# Side-chain swaps in a nanobody against a VWFA domain

The target is a VWFA domain-containing protein from Bacteroidota.

Target sequence: MKQISRSLILTFLIFFFSKDVTFSQYADSKRVILVLDGTYTMRGNNSLDIMKSWANTAIDYFNDGDSLCIITFSNYAKVSVPFLPVQHRQFMLNVVEDITPTLATYVYDGLSLALEAHNWRNPDQLRESIIVLLSDGLAPNDDRLDAIASEIDSLNCILHVIQTTFAEDKYVNQLKTLAENAGGVYLQGVSFKPERIVPLIRH

Starting nanobody, numbered sequentially: EVQLQASGGGLVQAGGSLRLSCAASRSISNIFVLGWYRQAPGKQRELVASIINNGRTYYPDSVKGRFAISRDNAENTVYLQMNSLKPEDTAVYYCNTITEYSGEFWGQGTQVTVSS

Structure prediction before any mutation:
């Protein structure tokens, strides 16, 4: 049985109901990397609207001390929002609203950039990064996905995947395998409310 | 190693104005956001203005309408115009930049003191 004194219990209760520096140690702040599919197929199947709904929900649930990075991929992957404090929430929402699907590249390119971002302002990778891929997943098989999932799993990282459309089993299985091999969860975004992202990015 | 240098602080009467400037010791490529922070004795450092590379600005309610951030791309300099200063604006002011790849640089501070 773990030792729990009255002093430790009181400190824990105060921490639970207080957000000051004394009770809000750095372990509670979150680093989240949203990887958003801006490729051409996202025009179909209501995928764009579903993606924006889930991304906006994640942006709305961020607190002081958290930081969020947004990567988009279309014909290449780019950092649309570097890690910024949540005071820039409205800018983040505007970036998501402005996504216009065009061209195409591989999901791998977005995830590769997310792995680079895991190192930014994170010496020795002491802080966990939570990566959430929002994509329709309508892409050909990419043999590099198994390797990048294994790399994410070996680091202080988690990759969750939210698929924005129903799809043939081969596309679903590719994204599901990607998430599970990277230590995370696959969700069918059509089947769940966007608030389901909250326990993924806060845990 | 890049260092930022904030300047333009000083003593000013309540209701007065100051203009702070911030210059880098050498060029910083791929700047995404430039910001001004302040820290009063015994308090945590707080953001008071920022400007993103698309020109959008942010101000907390405590300074909104009184402070204005701007940049001069030709001189690679960022400014903070502070108007209608109050004694609670007394602090050390720091400039900060965040790059496209989340690199972060801080400046040495400049003291602003607002007398009542």
């Amino acid at each position: 049985m773990k030792q729990i004194s009255r002093s430790l219990i009181l400190t824990f209760l105060i921490f639970f109901f207080s957000k000051d520096v004394t009770f809000s140690q750095y372990a509670d702040s979150k680093r989240v990397i949203l990887v958003l599919d801006g490729t051409y197929t996202m025009r179909g199947n209501n995928s764009l609207d579903i993606m924006k709904s889930w991304a906006n929900t994640a942006i709305d649930y961020f607190n002081d001390g958290d930081s969020l990075c947004i990567i988009t991929f279309s014909n290449y992957a780019k950092v649309s929002v570097p890690f910024l404090p949540v005071q820039h929430r409205q800018f983040m929402l505007n970036v998501v609203e402005d996504i216009t699907p065009t061209l195409a590249t591989y999901v791998y390119d977005g995830l590769s950039l997310a792995l680079e971002a895991h190192n930014w302002r994170n010496p020795d990778q002491l802080r966990e990064s939570i990566i959430v891929l929002l994509s329709d997943g309508l892409a050909p098989n990419d043999d590099r996905l198994d390797a990048i999932a294994s790399e994410i799993d070996s680091l202080n990282c988690i990759l969750h995947v939210i698929q924005t459309t129903f799809a043939e089993d081969k596309y679903v299985n590719q994204l599901k395998t990607l998430a599970e091999n990277a230590g995370g969860v696959y969700l069918q975004g059509v089947s769940f409310k966007p608030e389901r992202i909250v326990p993924l990015i806060r845990h | 190693e890049v260092q930022l240098q904030a300047s333009g602080g000083g003593l000013v009467q309540a209701g007065g104005s100051l203009r702070l400037s911030c210059a880098a010791s050498r060029s910083i490529s791929n700047i995404f956001v430039l910001g001004w922070y302040r820290q009063a004795p015994g308090k945590q450092r707080e953001l008071v203005a920022s400007i993103i590379n698309n020109g959008r600005t942010y101000y907390p309610d405590s300074v909104k309408g009184r402070f204005a951030i701007s940049r001069d791309n030709a001189e690679n300099t960022v400014y903070l115009q502070m108007n209608s200063l109050k004694p609670e604006d007394t602090a050390v002011y720091y400039c900060n930049t965040i790059t496209e790849y989340s690199g972060e640089f801080w400046g040495q501070g400049t003291q602003v003191t607002v007398s009542s």

All structures and binding effects here are computed, not measured.

## Variant 1

What do E100D and Y101V do to the starting nanobody?

Prediction: The pair is strongly deleterious. In CDR3, Tyr101 lies against target Val79 and Trp120, while Glu100 only grazes that patch. The variant has no reliable placement, possibly because valine cannot replace the ring's broad surface.

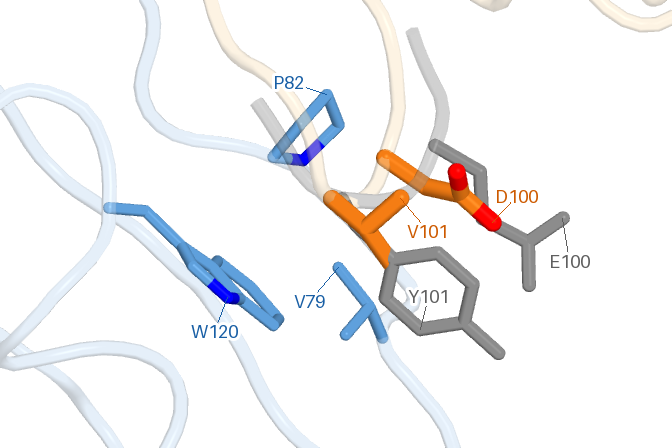
E100D and Y101V near target Val79, Pro82 and Trp120, with old side chains gray, new ones orange and target residues blue. Each close-up shows one of several predicted models, with close polar atoms joined by dashes; only those that persist from model to model count as bonds in the text.

## Variant 2

How does the starting design respond to I52L, Y58E and T99S?

Prediction: The effect is highly deleterious, leaving the binding mode uncertain. Beforehand, CDR2's Ile52 meets target Phe91, its Tyr58 meets target Gln87, and CDR3's Thr99 skims target Pro82. Trading a ring for a charge may hurt, but no swap is tested alone.

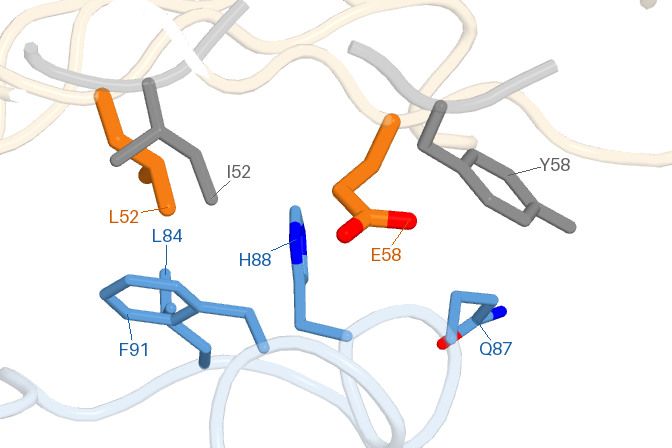
Y58E and I52L beside target Gln87, His88 and Phe91.

## Variant 3

What follows from S102V alone?

Prediction: It is strongly deleterious. Ser102 in CDR3 nestles against target Phe83 and Trp120, hydrogen-bonding to the Phe83 backbone and, through its own backbone, to target Arg121. Valine yields no convincing complex, plausibly because it is bulkier and lacks a hydroxyl.

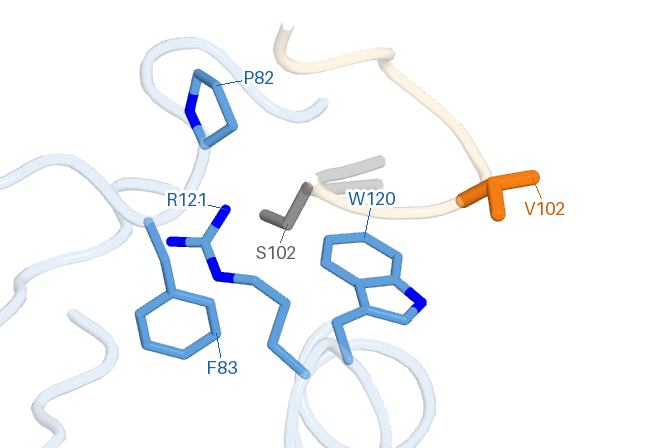
S102V overlaid on the earlier pose, near target Phe83, Trp120 and Arg121.

## Variant 4

What about L34V with S102G?

Prediction: Together they are very deleterious, and no dependable pose emerges. Leu34 in CDR1 has no lasting target contact. Glycine removes the Ser102 side chain beside target Phe83, again suggesting that the hydroxyl matters, although L34V may contribute.

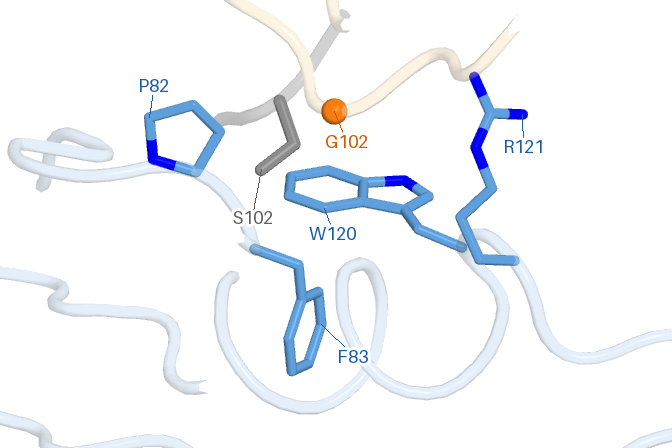
S102G beside target Phe83, Trp120 and Arg121.

## Variant 5

How do S29F, L34F and E100S fare?

Prediction: This set is severely deleterious. CDR1's Ser29 and Leu34 make no persistent target contact, and binder Glu100 only brushes the surface. The variant cannot be placed reliably, which those contacts do not explain.

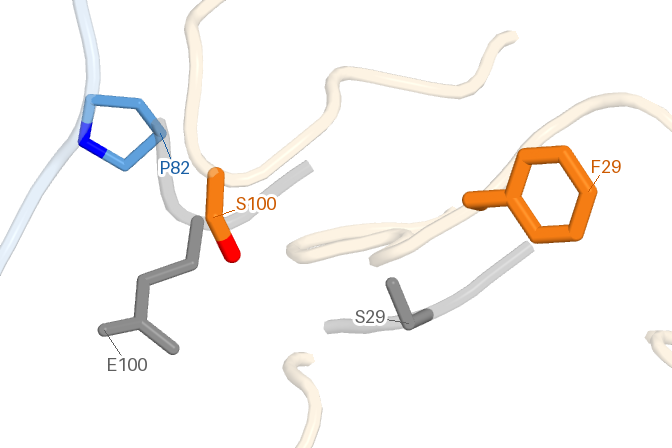
E100S and S29F, with target Pro82.

## Variant 6

What does F32L do?

Prediction: Leucine is strongly deleterious. Phe32 in CDR1 rests on target Ser80, Pro82 and Phe91, and without it the pose is uncertain. Aromatic rings pack well against proline and other rings, so hydrophobicity alone is probably insufficient.

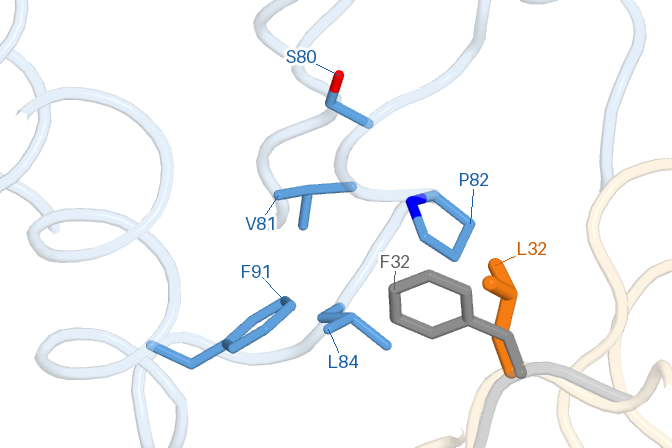
F32L overlaid on the earlier pose, near target Ser80, Pro82 and Phe91.

## Variant 7

What happens with V33I and I52V?

Prediction: The pair is beneficial and is carried forward in the best design so far. In CDR1, Val33 scarcely reaches target Leu84 and His88, whereas Ile33 packs against both. Binder Val52 retains the contact with target Phe91, and framework Tyr37 gains a hydrogen bond to target His88. The extra carbon at position 33 may fill a gap, though the swaps cannot be credited separately.

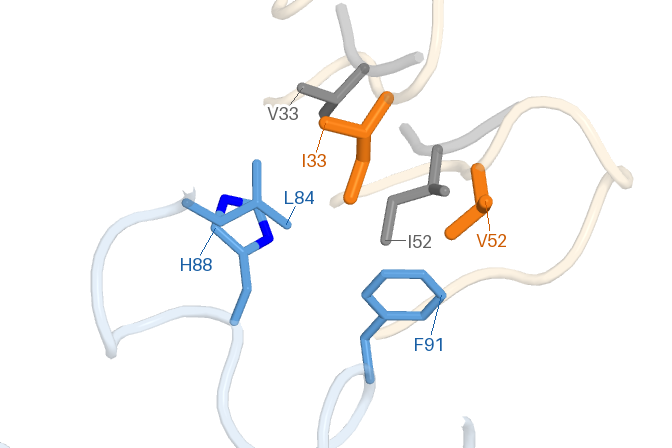
V33I and I52V beside target Leu84, His88 and Phe91.

## Variant 8

How does Y101I affect this new design?

Prediction: It is highly deleterious. Binder Ile101 meets target Trp120, as tyrosine does. However, binder Ser102 loses its hydrogen bond and packing with target Phe83, and binder Phe32 leaves target Ser80. The tyrosine may help position the loop.

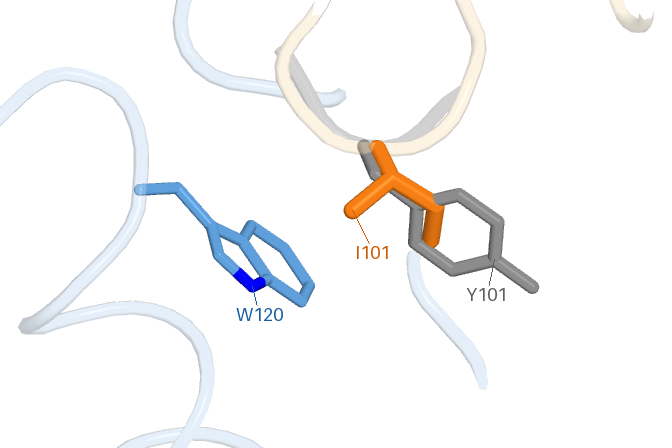
Y101I beside target Trp120.

## Variant 9

What is the effect of I98T with S102M?

Prediction: The combination is strongly deleterious. In CDR3, Thr98 keeps isoleucine's contact with target Leu84 and adds target Pro82. Binder Met102 merely grazes target Arg121, losing serine's hydrogen bonds and packing. That loss is the likelier cause, given S102V.

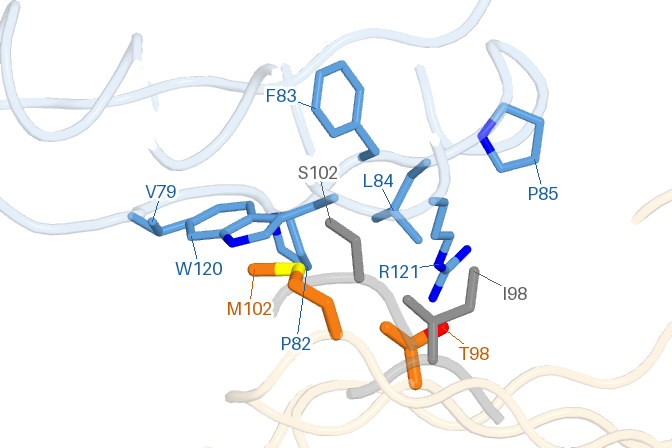
S102M and I98T near target Pro82, Phe83, Leu84, Trp120 and Arg121.

## Variant 10

How does F32W fare?

Prediction: Tryptophan is severely deleterious. The fit of binder Phe32 against target Ser80, Pro82 and Phe91 gives way to an uncertain pose. Taken with F32L, this suggests that both size and shape matter.

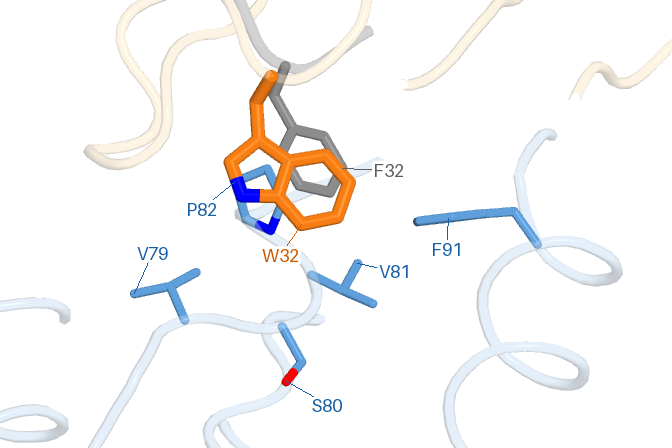
F32W near target Ser80, Pro82 and Phe91.

## Variant 11

What does G103A do?

Prediction: Alanine is beneficial and joins the best design so far. Gly103 in CDR3 lightly touches target Arg121, while Ala103 has no consistent contact, so contacts do not explain the gain. Alanine might steady the loop by limiting backbone freedom.

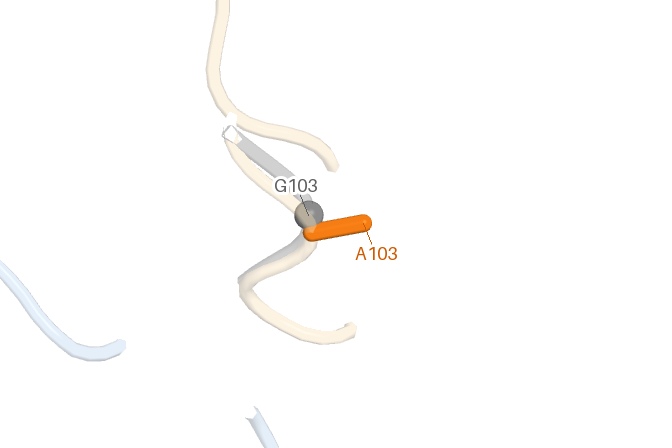
G103A, with no target residue close enough to draw.

## Variant 12

With binder Ala103 in place, what does F32W do?

Prediction: It remains strongly deleterious. Binder Phe32 now sits against target Pro82 and Phe91, and tryptophan again gives no trustworthy placement, perhaps because its larger ring crowds this patch.

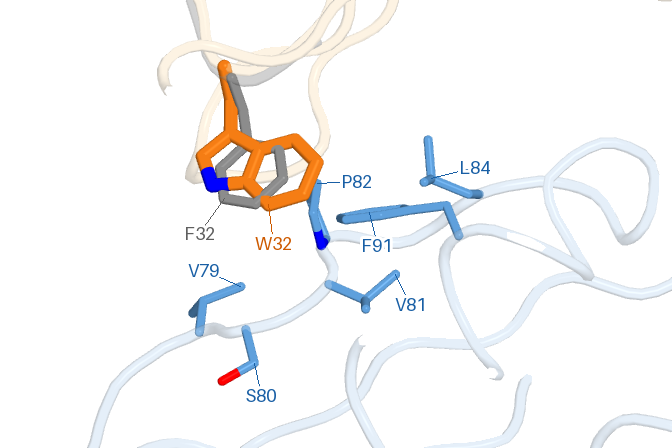
F32W overlaid on the earlier pose, near target Pro82 and Phe91.

## Variant 13

What comes of R56K, E100S and E104S?

Prediction: The trio is beneficial, and all three enter the best design so far. In CDR2, Arg56 packs against target Asn94 and forms a salt bridge with target Asp98, whereas Lys56 only brushes Asn94. Binder Ser104 stays against target Arg121 but loses glutamate's salt bridge to it. Binder position 100 remains peripheral, and framework Tyr37 gains packing with target Gln87. These salt bridges appear dispensable, perhaps because pairing charges costs them their hydration; the source of the gain is unresolved.

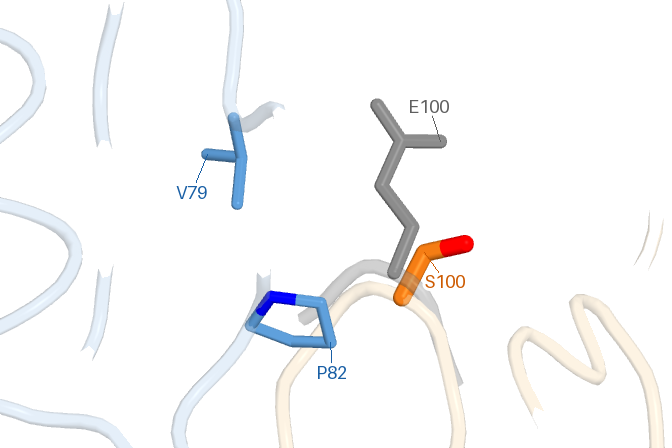
E100S near target Val79 and Pro82.

## Variant 14

How do S50T and S100W compare with the best design so far?

Prediction: They are very deleterious. Before and after, CDR2 position 50 skims target His88, and CDR3 position 100 skims target Val79, Pro82 and Trp120. The contacts offer no explanation.

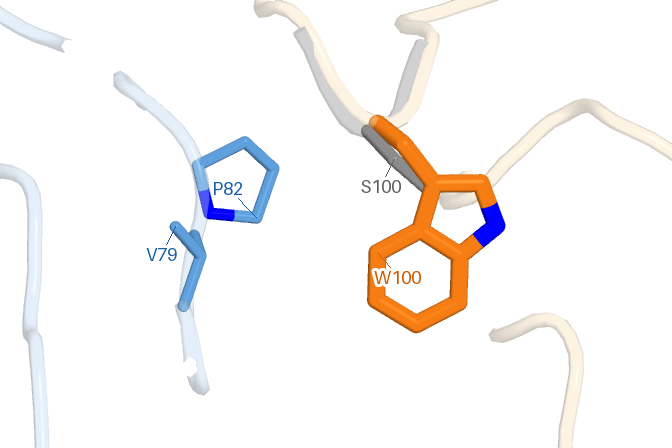
S100W near target Val79 and Pro82.

## Variant 15

What about S50D and S100N instead?

Prediction: These too are strongly deleterious. Both binder serines make only faint contact, yet the variant has no reliable pose. Aspartate near target His88 might put a charge where water is scarce, but this would not explain variant 14, so the cause remains open.

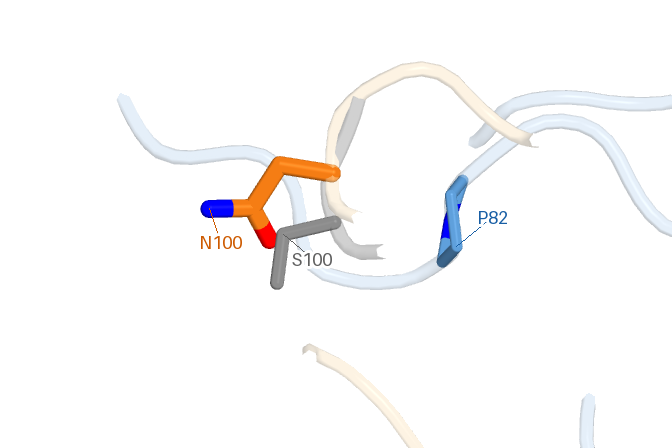
S100N near target Pro82.

## Variant 16

What follows from I33V, Y58H and I98E?

Prediction: The result is highly deleterious, with no credible placement. Beforehand, binder Ile33 and Ile98 both meet target Leu84, while binder Tyr58 lies against target Gln90 and Phe91 and hydrogen-bonds to target Asn94. Shortening one isoleucine and replacing the other with a charge may spoil a hydrophobic cluster, though Y58H could also matter.

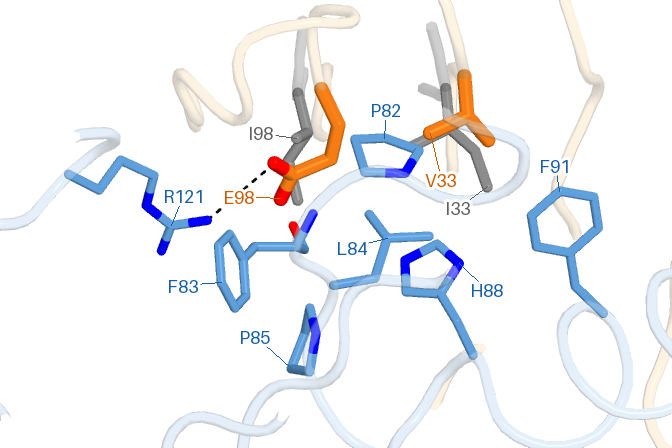
I98E and I33V near target Pro82, Leu84 and His88.

## Variant 17

What is the effect of V52F?

Prediction: Phenylalanine is strongly deleterious. Like valine, it contacts target Phe91, and framework Arg45 gains a backbone hydrogen bond to target Gln87. But binder Ile33 loses target Leu84, and binder Tyr58 loses target Phe91 and Asn94. The bulky ring probably displaces its neighbors.

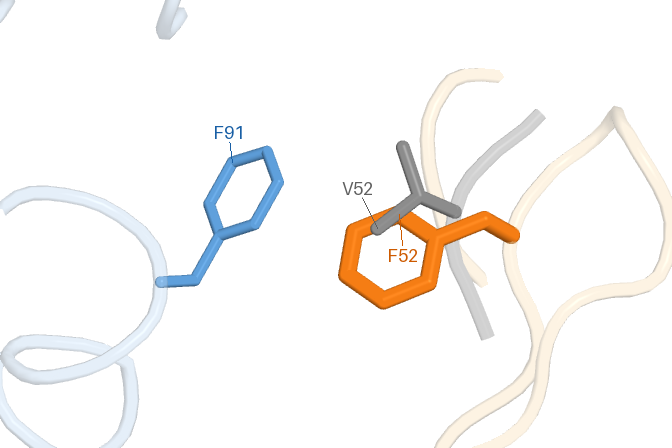
V52F beside target Phe91.

## Variant 18

How do K56P and A103P fare?

Prediction: The two prolines are severely deleterious together, leaving the pose unresolved. Binder Lys56 and Ala103 only graze target Asn94 and Arg121, respectively. Proline restricts the backbone and removes its amide hydrogen, so loop distortion seems likelier than lost contact.

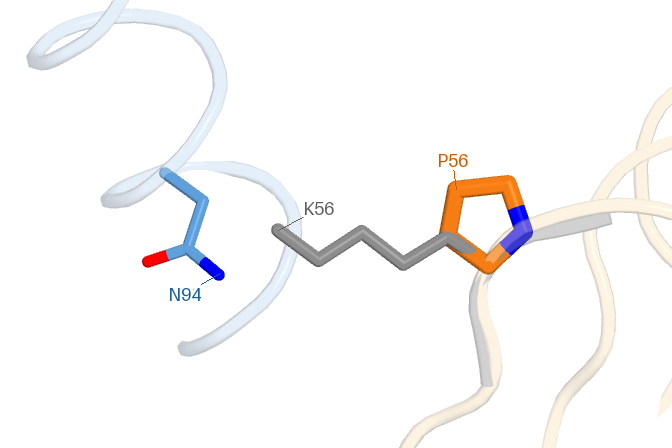
K56P overlaid on the earlier pose, near target Asn94.

## What this target wants from a binder

The best design overall is variant 13, carrying V33I, I52V, R56K, E100S, G103A and E104S. It is predicted to be far better than the start, with a confidently modelled interface.

Final sequence: EVQLQASGGGLVQAGGSLRLSCAASRSISNIFILGWYRQAPGKQRELVASIVNNGKTYYPDSVKGRFAISRDNAENTVYLQMNSLKPEDTAVYYCNTITSYSASFWGQGTQVTVSS

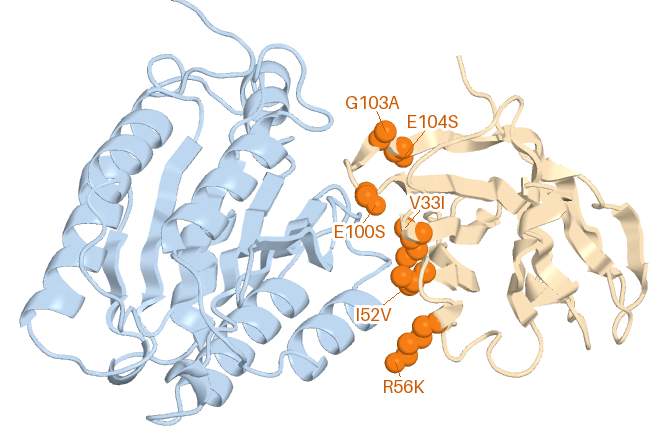
The final complex, with the target pale blue, the binder pale orange and side chains that differ from the start as orange spheres.

The predictions favor closely fitted hydrophobic side chains around target Pro82, Leu84 and Phe91: phenylalanine at binder position 32, isoleucines at 33 and 98, and a compact aliphatic residue at 52. Alongside them, binder Tyr58 supplies a ring and a hydrogen bond to target Asn94. Framework Tyr37 and Leu47, never varied, engage target Gln87 and His88.

In CDR3, they favor Tyr101 against target Trp120 and a small, hydrogen-bonding Ser102 against target Phe83 and Arg121. Alanine suits binder position 103, and serines serve at 100 and 104, where a salt bridge appears unnecessary.

Single swaps argue against leucine or tryptophan at binder position 32, phenylalanine at 52, isoleucine at 101 and valine at 102. Less certainly, combined swaps argue against replacing binder Ser50, placing glutamate at 58 or 98, and putting prolines at 56 and 103.